The binder covers a largely helical surface of a tetratricopeptide repeat protein from Cyanophyceae, where nonpolar side chains lie among polar and charged ones. The binder is a nanobody, and both chains are numbered sequentially, without an antibody numbering scheme. All structures and outcomes here come from computation, not measurement.

The target, possibly one domain of the protein: AIKINPNYSDAYYNWGNARSTLGDKKGAIEDYSQAIKINPNYSDAYYNWGNARSTLGDKKGAIEDFQKAADLYKKQGKTADYTDAINRVKKLQ

The starting nanobody: QVQLVESGGGSVQAGGSLRLSCAASGSTSNIVRLAWFRQAPGKGREGVAVIDSRPFYRDAVKGRFTISQDNAKNTLYLQMNSLKPEDTAMYYCAAQTSSSSGPFGFNERTKDYWGQGTQVTVSS

Each variant is made from the best design so far, called the parent, and substitutions are always in the binder.

How does F56Y+P103Y+R109Y compare with the starting design?

It underperforms badly in silico, with no reliable placement on the target. In the parent, Phe56 lies against target Trp15 and Ala18, Pro103 against target Asn17, Ser20 and Thr21, and Arg109 forms salt bridges with target Asp44 and Asp81. Added bulk or lost charge could be responsible.

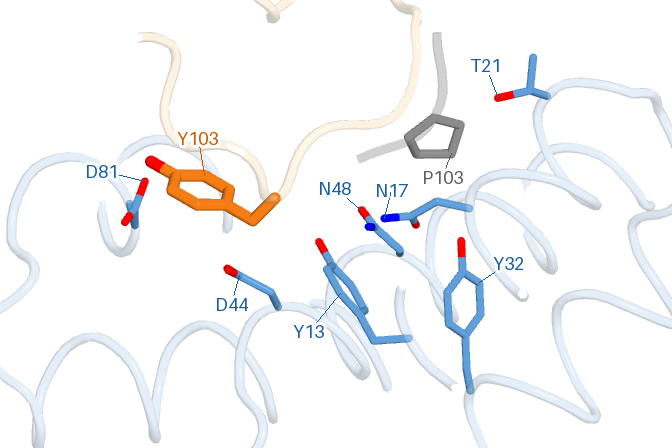
P103Y is overlaid on the parent's pose near target Asn17 and Thr21, with the old side chain gray, the new orange and the target blue. In every panel, a dashed line is a polar contact in that particular model; some don't hold up in repeat predictions, and the text doesn't count them.

What does R33K+R109K do?

It is expected to give a weaker binder. Position 33 remains peripheral. Lys109 keeps the contacts with target Asp81 and Tyr47 and reaches Asp84, but loses the salt bridge to Asp44 and the hydrogen bond to Tyr73. Arginine's broad, forked tip may hold more polar partners at once.

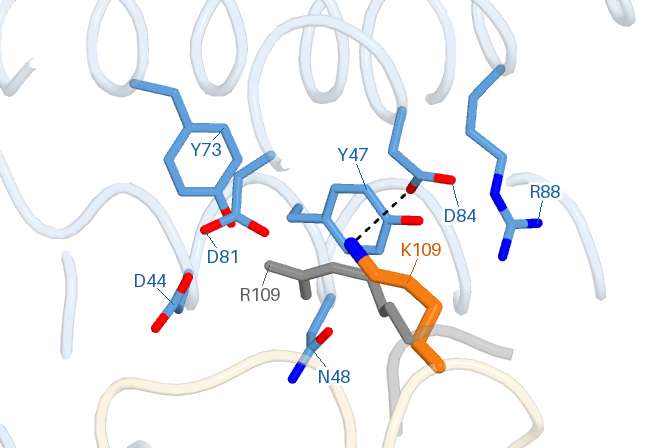
R109K is shown with target Asp44, Tyr73 and Asp81.

How does F104I+N107D fare?

A much weaker binder is predicted, and its position is uncertain. The parent's Phe104 rests on target Thr21 and hydrogen-bonds to it through the backbone, while Asn107 only grazes target Tyr47. These contacts do not reveal which substitution is costly.

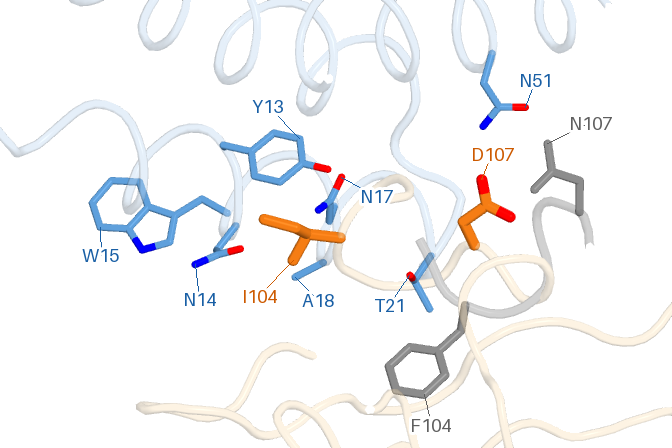
F104I+N107D is overlaid on the parent's pose near target Thr21 and Asn51.

What happens with D52E+P103G?

The variant underperforms heavily in silico. Glu52 settles against target Asn14, but Gly103 gives up nearly all of proline's packing. The binder shifts, and Arg109 loses its bonds to target Asp44 and Tyr73. Proline's ring may both fill space and stiffen the CDR3 loop.

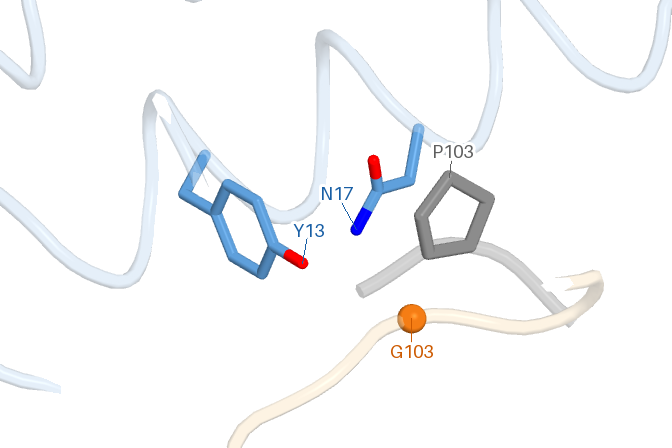
P103G is shown in the variant's pose with target Tyr13 and Asn17.

And with D52T+R54Y+P103N?

This is expected to be a far weaker binder, and no dependable complex emerges. The parent's Asp52 and Arg54 only brush target Asn14 and Trp15, so losing the well-packed Pro103 is a plausible cause, though not an isolated one.

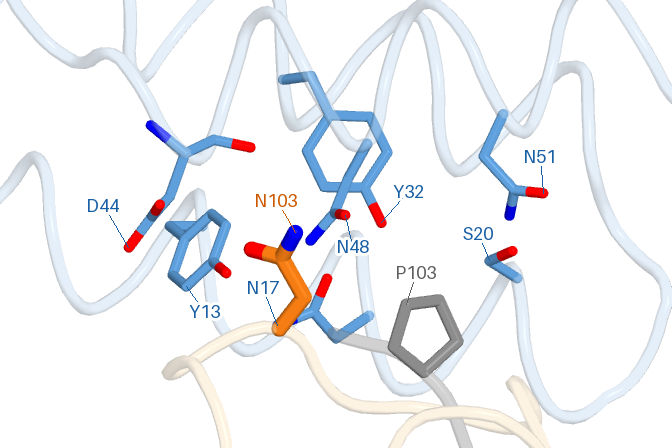
P103N is overlaid on the parent's pose near target Asn17 and Ser20.

What comes of G102Y+P103S+F104Y?

In silico, it underperforms by a wide margin. The binder moves: Tyr102 meets target Asp81, the Ser103 backbone bonds to target Tyr13, and position 104 leaves target Thr21 for Asn48. Arg109 parts from target Asp44 and Tyr73, and the new contacts apparently do not compensate.

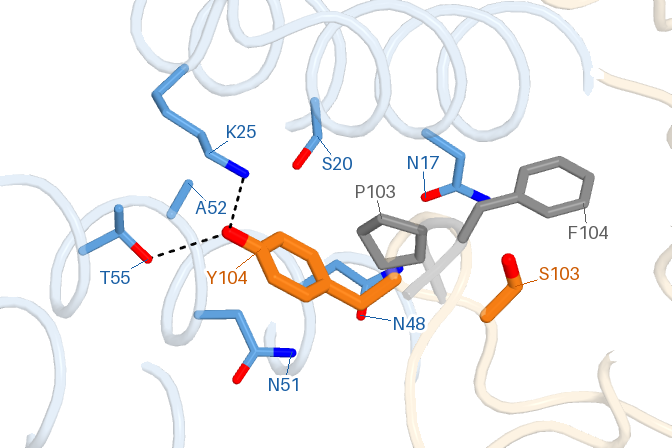
P103S+F104Y is shown in the variant's pose with target Asn17, Ser20 and Asn48.

Where does R54V+G102N+P103N stand?

Far weaker binding is predicted, without a trustworthy pose. Arg54 and Gly102 make only glancing contacts in the parent. Replacing the glycine and proline together may disturb the loop's shape as well as its packing.

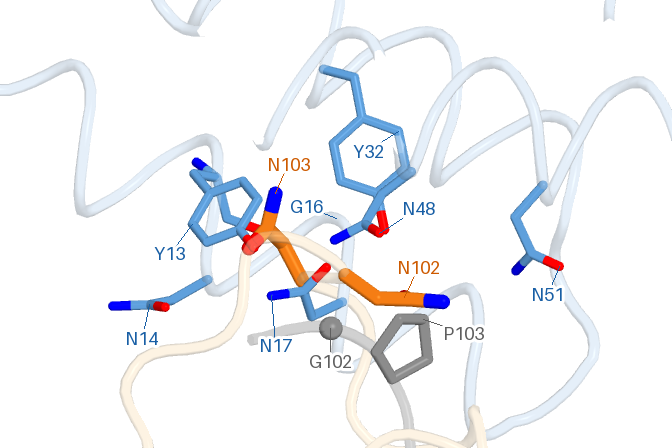
G102N+P103N is overlaid on the parent's pose near target Tyr13, Asn17 and Asn48.

What about R33V+Y57T+F104Q?

It greatly underperforms in silico and cannot be placed reliably. Arg33 and Tyr57 hardly reach the target in the parent. Polar glutamine may be a poor replacement for Phe104 against target Thr21, although indirect effects of the other substitutions remain possible.

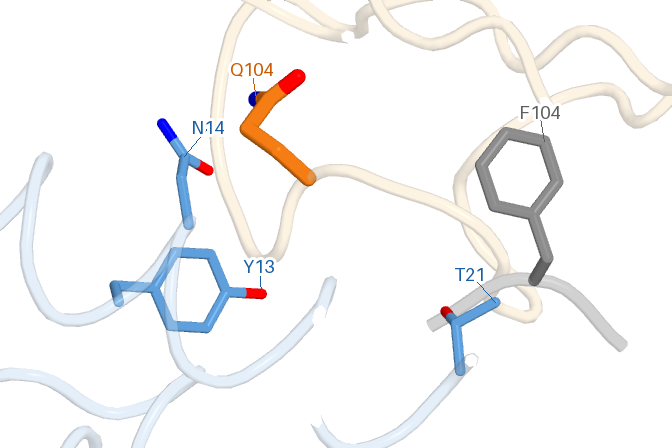
F104Q is overlaid on the parent's pose near target Thr21.

How does D52N+S101R+F106E fare?

It outperforms the parent in silico and replaces it. Ser101's hydrogen bond to target Tyr13 gives way to Arg101's salt bridges with target Asp44 and Asp81, despite the like charge of target Lys78 nearby. Position 106 trades packing against target Asn51 for a hydrogen bond to Ser20 and a salt bridge with Lys25. Asn52 makes only light contact. Charge matching probably helps, but the substitutions cannot be credited separately.

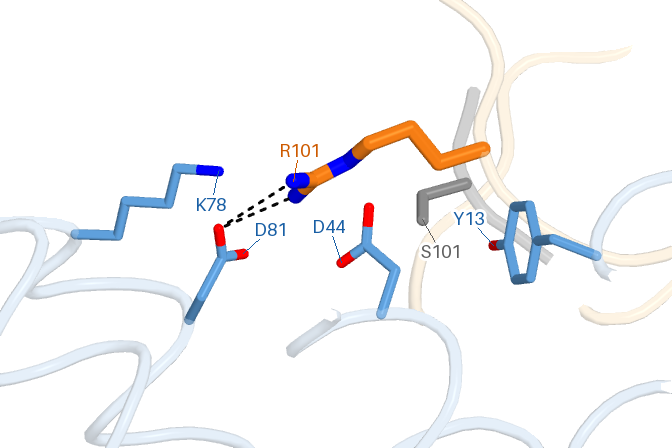
S101R is shown with target Asp44, Lys78 and Asp81.

What does F56L+F104E+R109S do to this parent?

A much weaker binder is expected. Leu56 keeps target Trp15 but loses Ala18 and Arg19, and Ser109 retains none of arginine's contacts. The binder shifts, with Glu104 pairing with target Lys25 instead of holding Thr21. That salt bridge seems too little to offset the losses.

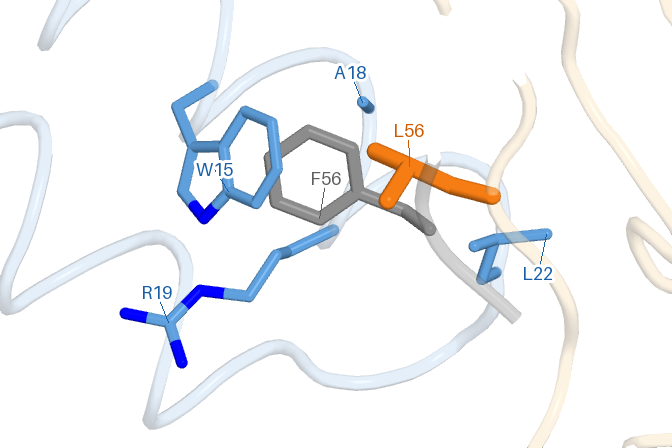
F56L is shown with target Trp15, Ala18 and Arg19.

What happens with R33V+F104I+G105S?

It is expected to be a stronger binder and becomes the parent. Ile104 keeps the backbone hydrogen bond to target Thr21, while Val33 and Ser105 have no lasting target contact. Elsewhere, Asn52 gains a hydrogen bond to the backbone of target Asn14, suggesting an indirect benefit. R33V and F104I each appear in earlier underperforming variants, so those outcomes probably depend on the accompanying substitutions or the older parent.

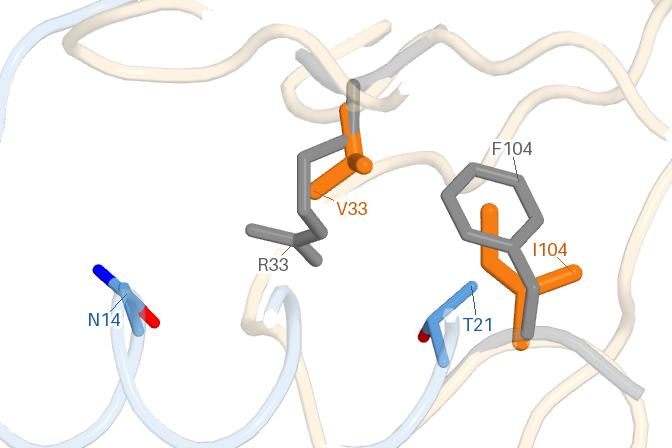
R33V+F104I is shown with target Asn14 and Thr21.

How does S53D+T110S compare?

In silico it outperforms the parent, and both substitutions carry forward. Asp53 keeps serine's hydrogen bond to target Trp15 and also presses against that residue, as binder Arg54 now does. Ser110, like the threonine before it, makes no consistent contact. A closer fit around the tryptophan, whose ring offers both a broad face and a hydrogen-bond donor, is the likelier explanation.

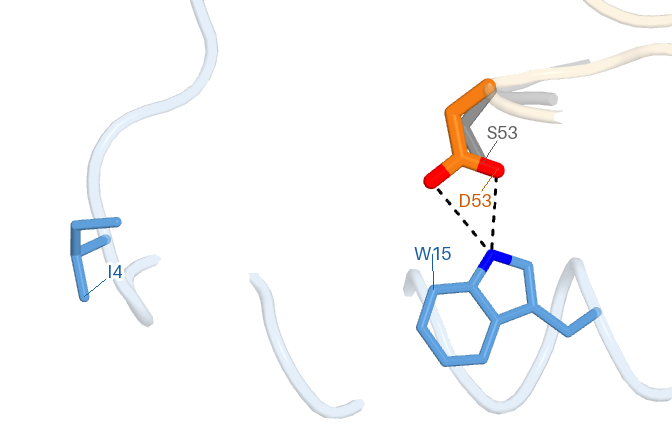
S53D is shown with target Ile4 and Trp15.

What comes of R54N+R101F+I104V?

The variant underperforms severely in silico, leaving its pose unresolved. Phe101 cannot reproduce arginine's salt bridges to target Asp44 and Asp81, and shorter side chains at 54 and 104 may loosen the fit at target Trp15 and Thr21.

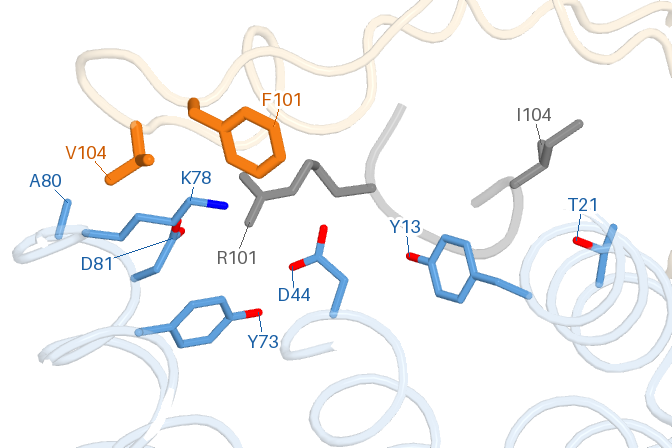
R101F+I104V is overlaid on the parent's pose near target Thr21, Asp44 and Asp81.

Where does R101K+G102Y+R109P stand?

It is expected to be a weaker binder. Lys101 forms salt bridges with target Asp81 and Asp84 and bonds to Tyr73, while Tyr102 engages target Tyr47 and Asp84. However, Pro109 loses all of arginine's contacts, and Pro103 slips off target Thr21. The new interactions seem to cover only part of the loss.

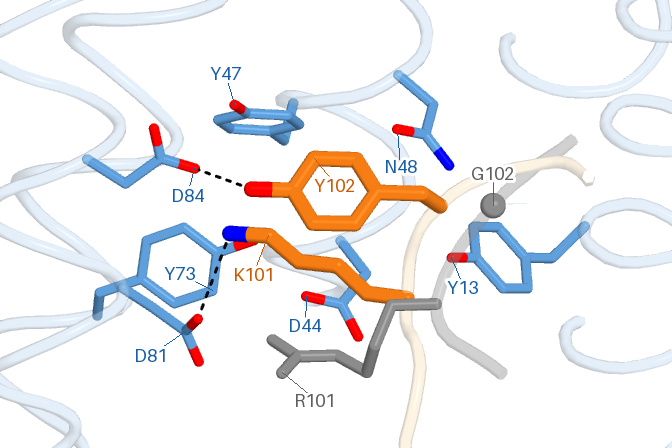
R101K+G102Y is shown with target Tyr47, Asp81 and Asp84.

What about F56Y+R101H?

Predicted binding is far weaker. His101, shorter than arginine and mostly neutral, loses the salt bridges and the backbone hydrogen bonds to target Tyr13 and Asn48. Tyr56 no longer rests on target Arg19, and binder Asp53 and Arg54 release target Trp15. Either region could account for the drop.

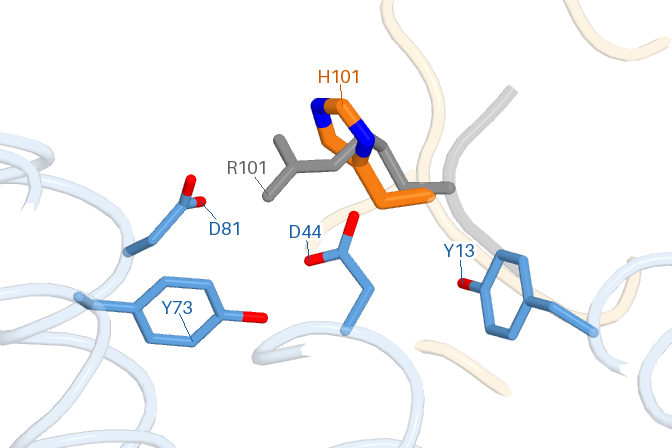
R101H is shown with target Tyr13, Asp44 and Asp81.

How does N52L+E106I+R109V fare?

It underperforms in silico. Leu52 lies against target Asn14 and Trp15 but gives up asparagine's hydrogen bond, and Arg54 loses its packing. Neither Ile106 nor Val109 holds a target contact, suggesting that nonpolar side chains suit these charged sites poorly.

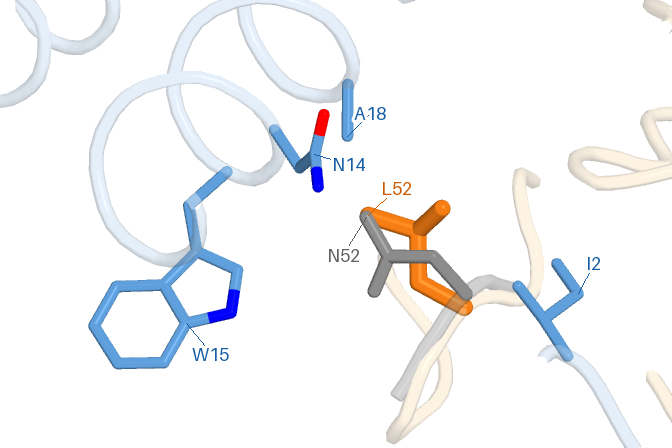
N52L is shown with target Asn14 and Trp15.

What does R54F+F56L do?

A weaker binder is expected. Both new side chains still meet target Trp15, but Leu56 misses target Arg19. Binder Asn52 and Asp53 lose their hydrogen bonds, and Val50 leaves target Ala18, so the CDR2 residues appear to depend on one another for their fit.

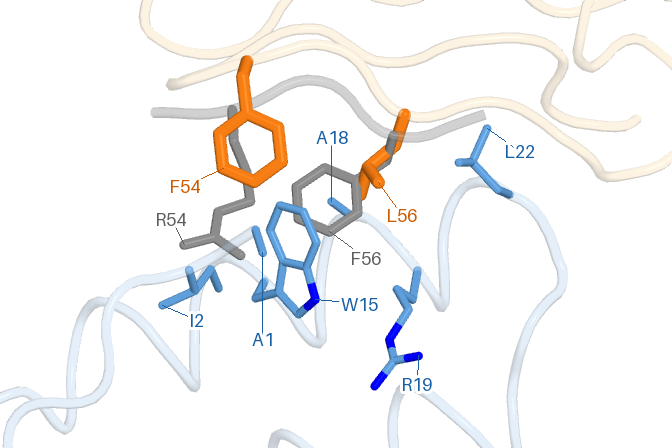
R54F+F56L is shown with target Trp15, Ala18 and Arg19.

Which design is best overall?

It combines D52N+S101R+F106E, R33V+F104I+G105S and S53D+T110S. It far outperforms the starting design in silico, with a confidently predicted interface.

Its sequence: QVQLVESGGGSVQAGGSLRLSCAASGSTSNIVVLAWFRQAPGKGREGVAVINDRPFYRDAVKGRFTISQDNAKNTLYLQMNSLKPEDTAMYYCAAQTSSSRGPISENERSKDYWGQGTQVTVSS

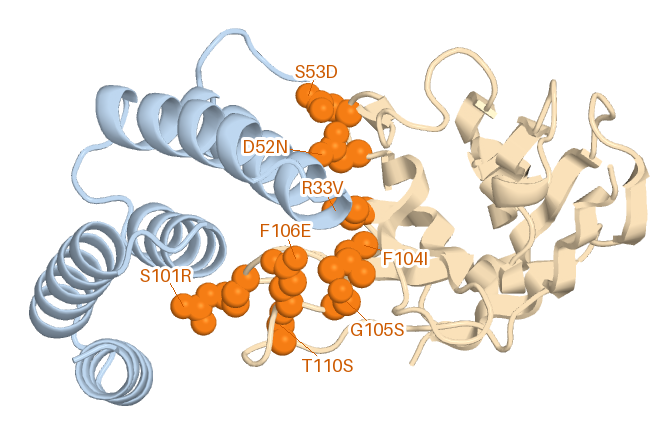
The final complex shows the target in pale blue, the binder in pale orange and the substituted side chains as orange spheres.

What does this target want from a binder?

The predictions favor matched charges in CDR3: arginines at 101 and 109 for target Asp44 and Asp81, and glutamate at 106 for target Ser20 and Lys25. Binder Glu108, never varied, pairs with target Arg88. They also favor Gly102 and Pro103 near target Asn17, followed by a hydrophobic residue such as Ile104 whose backbone bonds to target Thr21.

In CDR2, they favor hydrogen-bonding Asn52 and Asp53 for target Asn14 and Trp15, Arg54 against that tryptophan, and Phe56 across target Trp15, Ala18 and Arg19. The unchanged binder residues Phe37, Val50 and Arg58 complete the contact around target Thr21 and Leu22.

The predictions argue against replacing binder Phe56, Arg101, Pro103 or Arg109, even with similar residues. Every variant that does so underperforms, although each carries other substitutions too, so the individual costs remain inferences.